The starting design is an antibody Fv directed at an 8-oxo-dGTP diphosphatase from Glomerellales. Its heavy-chain loops spread across target loops, a strand and one end of a helix, while its light-chain loops lie farther along the helical surface.

Target: MEFLTMSKLEVQNRTNAGADKSDHASIDKITVGAAIIRNTDGCNEILLLKRNADEAYYPNVFEIPGGKVDAQDTCIRDAIVREVVEETGLQVSAITAALPPMRYTTRKTTRDAAGTEVVIERQALQLSYIVSIDPEQGMNFIVNKNEHSMGRWVGLESLQGVDMTDEMRRIVLVALRTT

Starting design: VH: EVKLHQSGAELVNPGASVKISCKAPGYRFTIHSMEWVKQRPGHGLEWIGEINPGRGIANYNEKFKDKATFTADTSSNTAYMQLSSLTSDDSAVYYCAKFDFLYWGQGTTVTVSS VL: DIELTQSPSSMYASLGERVTITCKASQDIHFDLNWFQQKPGKSPKTLIYHIDLLLDGVPSRFSGSGSGQDYSLIISSLEFEDMGIYYCLQGSDFPRTFGGGTKLELK

A model of the two together, with the target as the first chain:
Amino acid sequence: MEFLTMSKLEVQNRTNAGADKSDHASIDKITVGAAIIRNTDGCNEILLLKRNADEAYYPNVFEIPGGKVDAQDTCIRDAIVREVVEETGLQVSAITAALPPMRYTTRKTTRDAAGTEVVIERQALQLSYIVSIDPEQGMNFIVNKNEHSMGRWVGLESLQGVDMTDEMRRIVLVALRTT
Amino acid sequence: EVKLHQSGAELVNPGASVKISCKAPGYRFTIHSMEWVKQRPGHGLEWIGEINPGRGIANYNEKFKDKATFTADTSSNTAYMQLSSLTSDDSAVYYCAKFDFLYWGQGTTVTVSS
Amino acid sequence: DIELTQSPSSMYASLGERVTITCKASQDIHFDLNWFQQKPGKSPKTLIYHIDLLLDGVPSRFSGSGSGQDYSLIISSLEFEDMGIYYCLQGSDFPRTFGGGTKLELK
């Protein structure tokens, strides 16, 4: 919850300052995630969005709404609200709990000035939260086709059949259990 | 249901290297990491590390960072672990596992001769 | 590293008996605990993931419970095929760590 009022730079400074006892590299990139949960007949369901087929990484894989913290975002809270609206049309009314942060590495091959292939690894931190939606709006989402191909409400019992990364699955399982 | 098939038992000399394979079903091979685990009597089970075939990134337990090297071949849906500079302490059964440890390979016994 | 302490290290039980095996974590592991069974000379077989979710094909006599640092595997009515060694595993933090095992033998 502490990070919600911090800028991207403040979060990076906070996490990098604590790295003296850790093998973790400095964080290059911050992403946010929003666990949107509805209750249907006593069963909690989380909103998952399917990545487009033309994505470079993990095409057609499901994830929670979210994305990269933009230079225009004042703080983490603003990034979460913006990404949820952009991707689903839903209006966040509150951020109610923090989920375990996720660290991951991305890899890009490029060429230096001499034409030699160079592998660039970037360290990413995803900050994920359970959010509530404006009760006046309800839970009818609209998928932004530039970002995702479809959206789906998924409960614990059907989760095993949904394609997600291991890290995303952990976040989703915690979210469904803590609500 | 997922079946993971590991390469066969190895008898090797001290100081040599060995490479263990783990073949997974082709369905979504790149989405899930391949985990590697060492088992020997008196030392329990130890996580060696993992490779994410989709990102091409490996994460190693610090204890094994100078011992094990992970690779993956997405065209054959096969992950590999190479163990280097073998000693008698490396004699063990090695397992691969996938889908966050939901499914395990049959194990590969490595015996380092004295 | 997160330490997992299993209890008991070994036990004897009769057919039809209710068996409880515990796993205590050195810190909160946020429900990220699996249980698996291993028979002599065989590979591990995962029974339960995320504290209480049964893998397909696992008999309903197996169940799990717990939160925070304290977790349990329960066999409601022991059957002959349930003999073996049971392990817990946490996936909450790196490195992944295992409990020391509980050997279950028929009395």

Numbering is sequential along each chain. Heavy-chain His32 and Ser33 hydrogen-bond to target Asp166, and heavy-chain Asn52 and Arg55 to target Tyr58. Target Arg170 forms salt bridges with heavy-chain Asp100 and light-chain Asp32, while light-chain Phe31, His50, Ile51 and Asp52 surround target Arg177.

Every structure here is predicted, and every verdict on binding is computed from those structures rather than measured. Each mutant is compared with the reference, the best design so far.

Problem: What happens with heavy-chain N52T and light-chain Y49F together?

Solution: Predicted affinity falls sharply. Asn52 hydrogen-bonds to target Tyr58, which threonine only grazes. Phe49 rests on target Leu173, where tyrosine merely brushes Gln160, but light-chain His50 stops packing against target Arg177. Either mutation could be responsible.

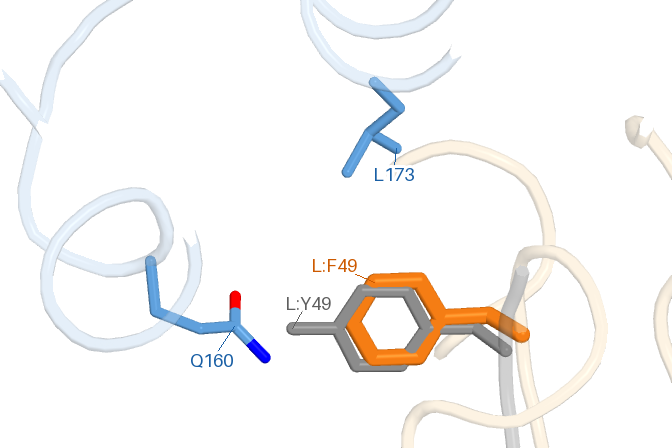
Light-chain Y49F beside target Gln160 and Leu173, with the old side chain gray, the new one orange and target residues blue. Each close-up shows one of several predicted models, with close polar atoms joined by dashes; only those that persist from model to model count as bonds in the text.

Problem: How does light-chain Y49F fare alone?

Solution: It comes out behind in the prediction. Either ring only skims target Gln160, yet light-chain His50 again loses its packing on target Arg177. The milder setback suggests that heavy-chain N52T adds a cost in the previous mutant.

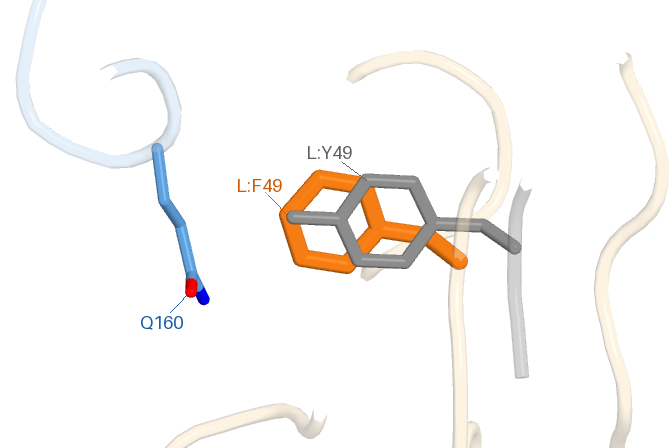
Light-chain Y49F near target Gln160.

Problem: What about heavy-chain H32F with heavy-chain R55E?

Solution: The modelled interaction gets much weaker, and the mutant cannot be placed reliably. Phenylalanine cannot reproduce the His32 hydrogen bond to target Asp166, and glutamate reverses a charge beside target Tyr58 and Tyr104. Either could matter.

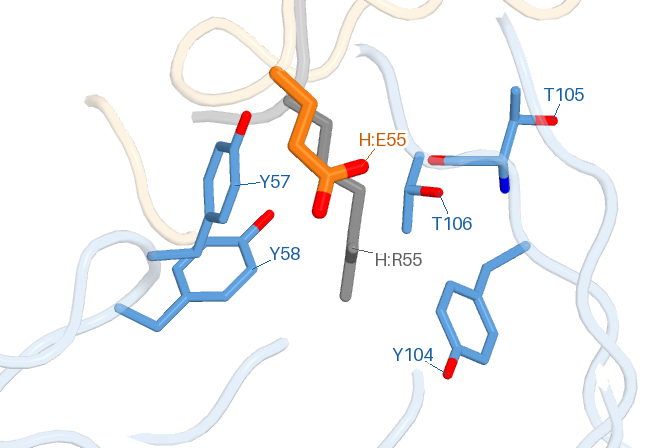
Heavy-chain R55E, overlaid on the reference pose, with target Tyr57, Tyr58 and Tyr104.

Problem: How do two leucines, heavy-chain R55L and light-chain H50L, compare?

Solution: They are expected to reduce affinity. Leu55 lies against target Tyr57 and Tyr58 and bonds through its backbone to Arg107, but loses the hydrogen bond to Tyr58. Leu50 keeps target Leu173 while giving up packing and hydrogen bonds with Arg177. Light-chain Phe31 and Ile51 also release that arginine, a plausible source of the loss.

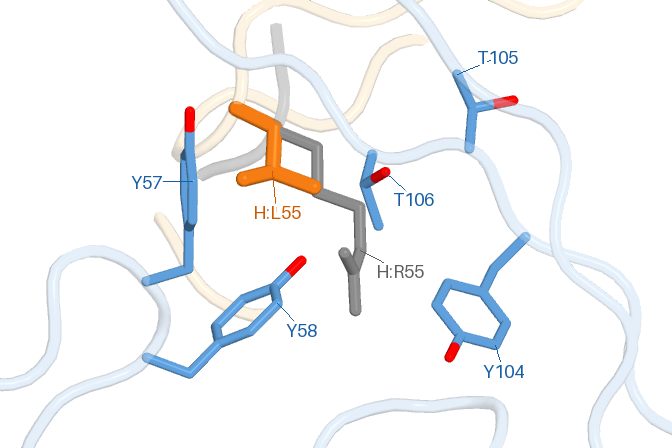
Heavy-chain R55L among target Tyr57, Tyr58 and Tyr104.

Problem: What follows from heavy-chain I31V and I57Y?

Solution: Predicted affinity holds about level. Val31 keeps target Val61 and exchanges Asp163 for Thr165. Tyr57 on the heavy chain keeps target Thr105 and trades packing on Arg107 for a hydrogen bond to Glu167. These exchanges may cancel, and the starting design remains the reference.

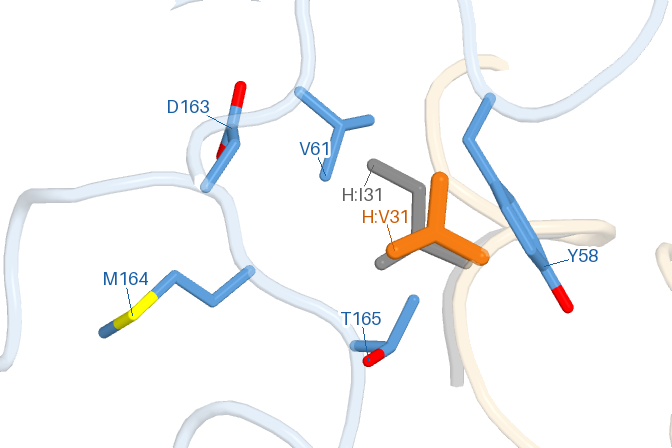
Heavy-chain I31V with target Val61, Asp163 and Thr165.

Problem: What does heavy-chain L102Q do in CDR-H3?

Solution: Predicted affinity rises, and this mutant becomes the reference. Leucine has no lasting target contact, whereas glutamine hydrogen-bonds to target Gln160, suggesting that an amide suits this polar spot. Heavy-chain Asp100 also settles against target Asp166, and light-chain Tyr49 against target Leu173.

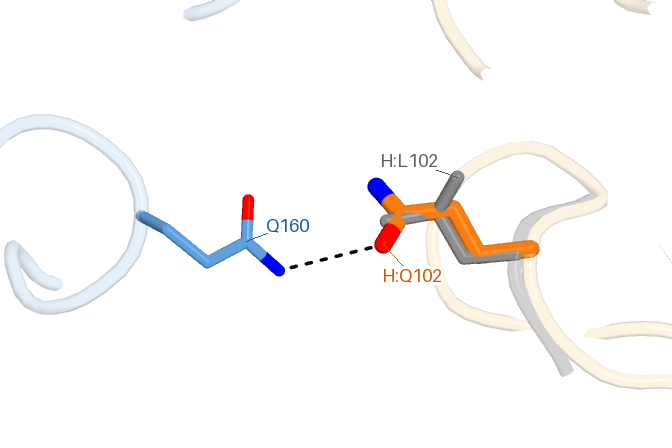
Heavy-chain L102Q beside target Gln160.

Problem: How does CDR-H2 respond to heavy-chain G54A and I57V?

Solution: The mutant comes out ahead in the prediction, and both mutations are kept. Alanine rests against target Tyr58, which glycine hardly reaches, while valine preserves isoleucine's contacts with target Thr105 and Arg107. The added methyl may help, but it is never tested alone, and heavy-chain Phe99 also gains contact with target Arg169.

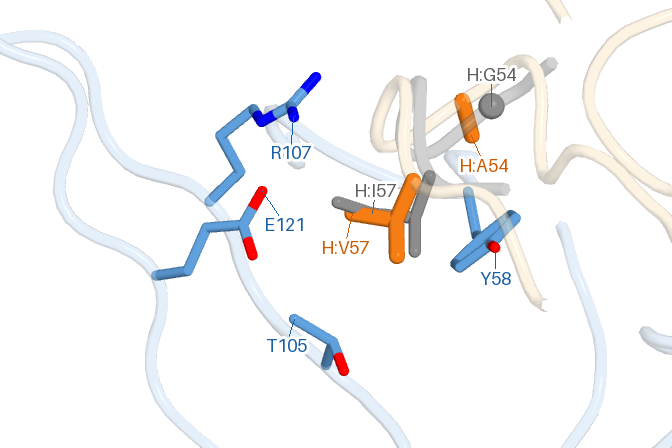
Heavy-chain G54A and I57V with target Tyr58, Thr105 and Arg107.

Problem: What is the effect of heavy-chain D100A?

Solution: The modelled interaction is essentially unchanged, and the reference stays. Alanine gives up packing on target Asp166 and the salt bridge to Arg170. Perhaps the bridge's benefit is offset by holding two acids close together.

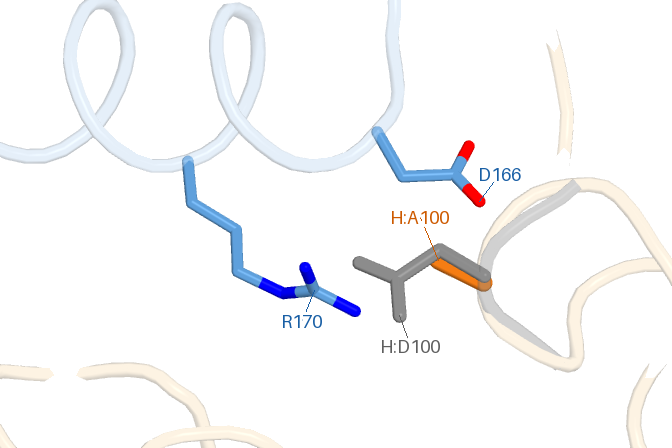
Heavy-chain D100A near target Asp166 and Arg170.

Problem: Where do heavy-chain V57A and light-chain L53E lead?

Solution: Predicted affinity falls steeply, with no dependable binding arrangement. In the reference, Val57 touches target Thr105 and Arg107, and Leu53 touches target Leu156. Trimming one nonpolar side chain and charging the other may undermine both contacts.

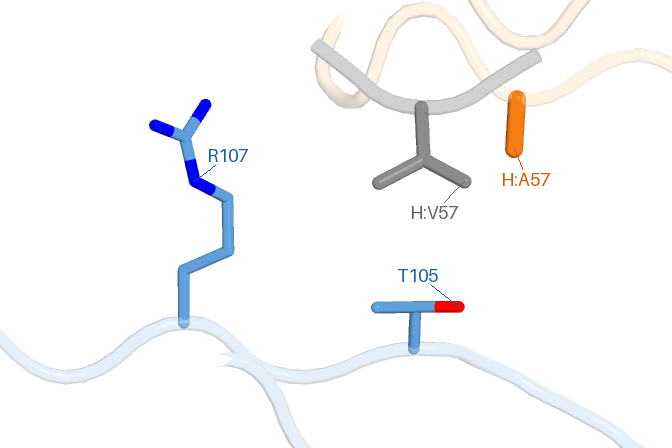
Heavy-chain V57A with target Thr105 and Arg107.

Problem: What comes of heavy-chain R55I with light-chain D52V?

Solution: The modelled interaction gets weaker. Ile55 keeps contact with target Tyr57 and adds a backbone hydrogen bond to Arg107. Val52 replaces a salt bridge to target Arg177 with simple packing, and light-chain His50 loses its backbone bond there. The loosened hold on Arg177 seems the likelier cause.

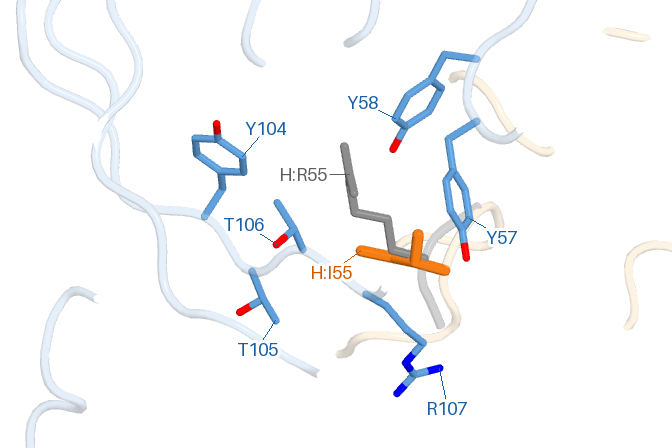
Heavy-chain R55I with target Tyr57, Tyr58 and Arg107.

Problem: How do light-chain D32S and S92F perform?

Solution: They are expected to enhance affinity, and both join the reference. Ser32 surrenders the salt bridge to target Arg170, but Phe92 reaches target Pro100, where serine has no steady partner. Light-chain Phe31 also gains target Val174. Aromatic rings sit well on proline, so new nonpolar contact may outweigh the lost charge pair.

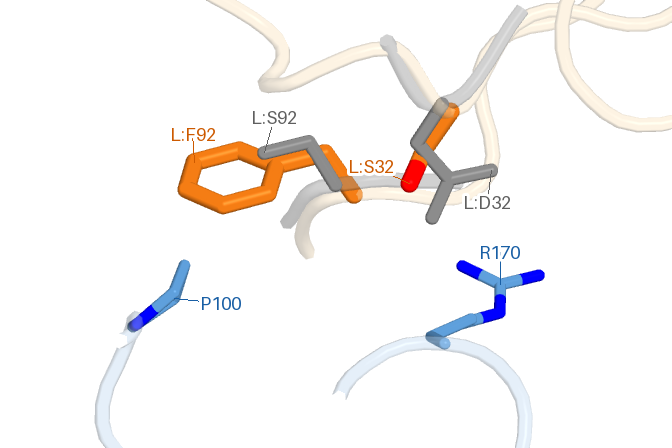
Light-chain D32S and S92F with target Pro100 and Arg170.

Problem: What if heavy-chain H32L accompanies light-chain Y49R?

Solution: The mutant lands far behind in the prediction, its placement uncertain. Leucine cannot supply histidine's hydrogen bond to target Asp166. Arginine replaces a ring lying on target Arg169 and Leu173, possibly bringing like charges together.

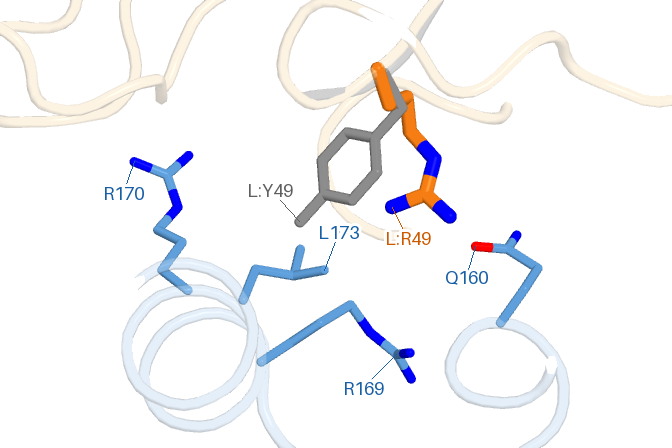
Light-chain Y49R, overlaid on the reference pose, with target Arg169, Arg170 and Leu173.

Problem: What does heavy-chain R55P change?

Solution: Predicted affinity scarcely moves, so the reference stands. Arginine here lies against target Tyr104 and Thr106, while proline meets target Tyr57. This tolerance hints that the earlier losses involving Arg55 owe much to their companion mutations.

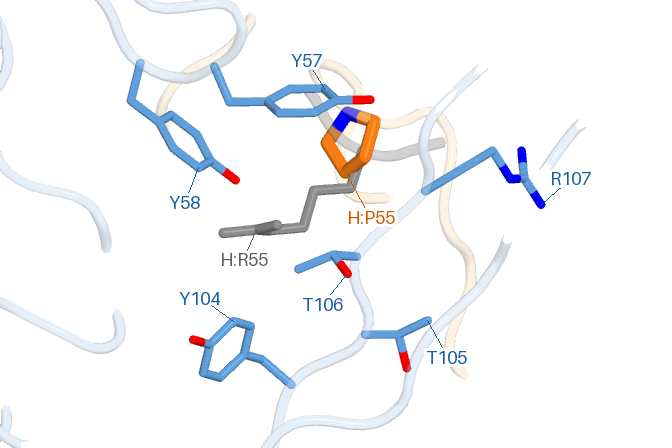
Heavy-chain R55P among target Tyr57, Tyr104 and Thr106.

Problem: How do heavy-chain R28G and F99N turn out?

Solution: The prediction is roughly a tie, and neither is kept. Glycine drops the salt bridge to target Asp163, asparagine drops the packing on target Arg169, and heavy-chain Gln102 loses its bond to target Gln160. The contacts do not explain why this costs so little.

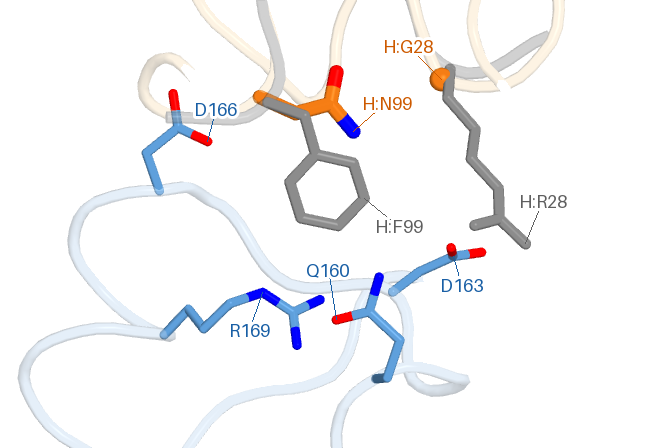
Heavy-chain R28G and F99N with target Gln160, Asp163, Asp166 and Arg169.

Problem: What results from heavy-chain N52I with light-chain L53Q?

Solution: Predicted affinity falls. Ile52 lacks asparagine's hydrogen bond to target Tyr58, and Gln53 loses leucine's current contact with target Leu173. Heavy-chain Arg55 picks up a bond to Tyr58, apparently without compensating fully.

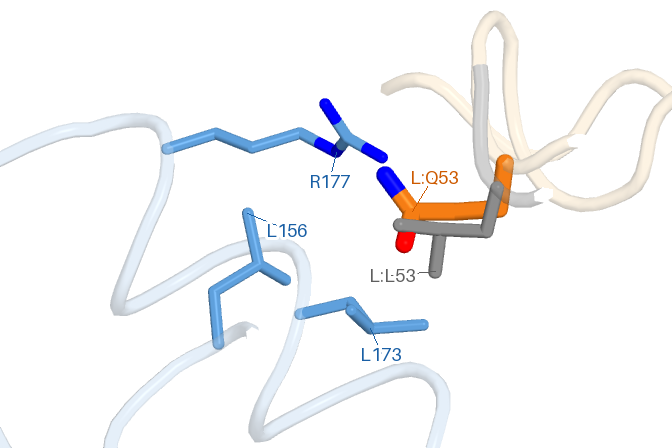
Light-chain L53Q near target Leu156, Leu173 and Arg177.

Problem: How does CDR-L3 take light-chain G91F?

Solution: The modelled interaction stays about as strong, and glycine is retained. A backbone hydrogen bond to target Arg170 gives way to ring packing on the same residue, plausibly an even exchange.

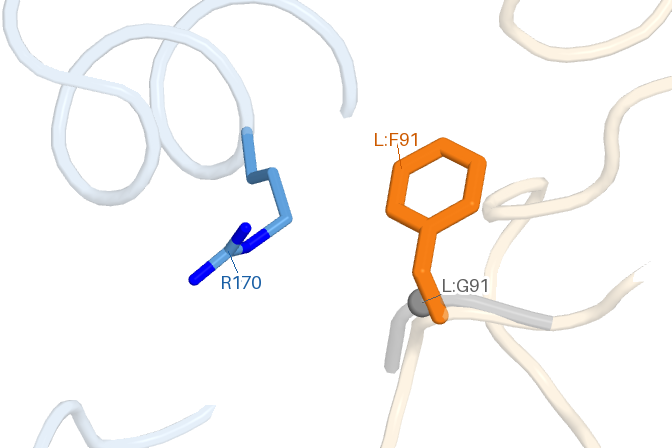
Light-chain G91F beside target Arg170.

Problem: What happens with heavy-chain S33R and D100Y?

Solution: The pair is expected to reduce affinity greatly. Arg33 keeps the backbone bond to target Asp166 and adds contact with Glu167, but Tyr100 loses the packing on target Asp166 and the bridge to Arg170. Since alanine is tolerated at position 100 earlier, bulk may be the trouble, or the bridge may matter more with light-chain Asp32 gone.

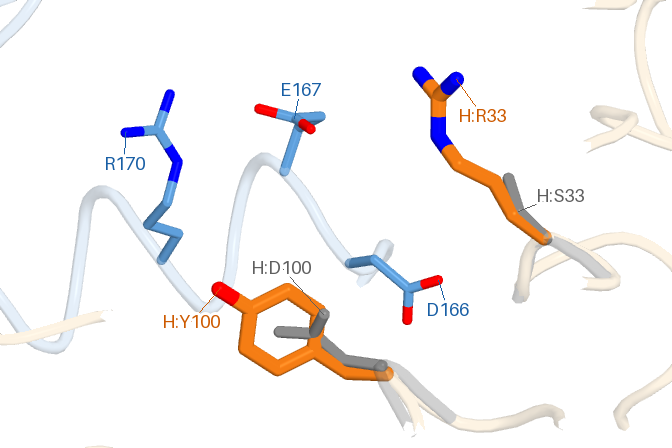
Heavy-chain S33R and D100Y with target Asp166, Glu167 and Arg170.

The best design overall carries heavy-chain G54A, I57V and L102Q with light-chain D32S and S92F. It comes out far ahead of the start in the prediction, with a confidently modelled interface.

Final design: VH: EVKLHQSGAELVNPGASVKISCKAPGYRFTIHSMEWVKQRPGHGLEWIGEINPARGVANYNEKFKDKATFTADTSSNTAYMQLSSLTSDDSAVYYCAKFDFQYWGQGTTVTVSS VL: DIELTQSPSSMYASLGERVTITCKASQDIHFSLNWFQQKPGKSPKTLIYHIDLLLDGVPSRFSGSGSGQDYSLIISSLEFEDMGIYYCLQGFDFPRTFGGGTKLELK

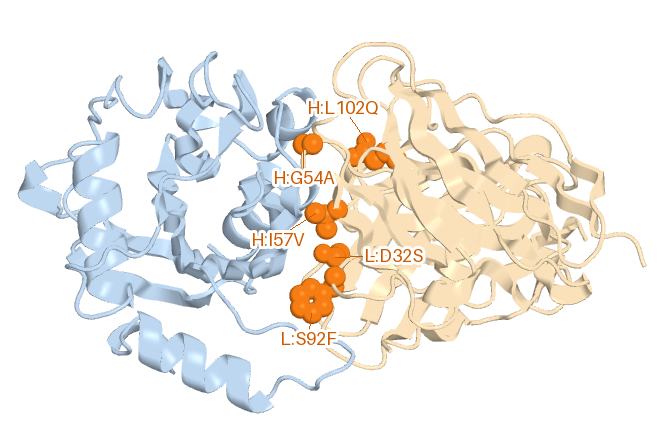
The final complex, with the target pale blue, the binder pale orange and the mutated side chains as orange spheres.

On the heavy chain, the predictions favor hydrogen-bonding side chains: His32 for target Asp166, Asn52 for target Tyr58 and Gln102 for target Gln160. They also favor compact nonpolar ones, with Ala54 against target Tyr58 and Val57 against target Thr105 and Arg107. On the light chain, they favor polar His50 and acidic Asp52 around target Arg177, Tyr49 and Leu53 over target Leu173, and aromatic Phe92 on target Pro100. Only the preferences for Gln102 and Tyr49 rest on single mutations; the others are inferred from pairs.

Heavy-chain Arg28, Arg55 and Phe99 and light-chain Gly91 appear replaceable, and not every salt bridge proves necessary. The predictions argue against stripping polar partners from target Asp166 and Arg177, removing the hydroxyl of light-chain Tyr49, charging light-chain positions 49 or 53, or enlarging heavy-chain positions 33 and 100 together.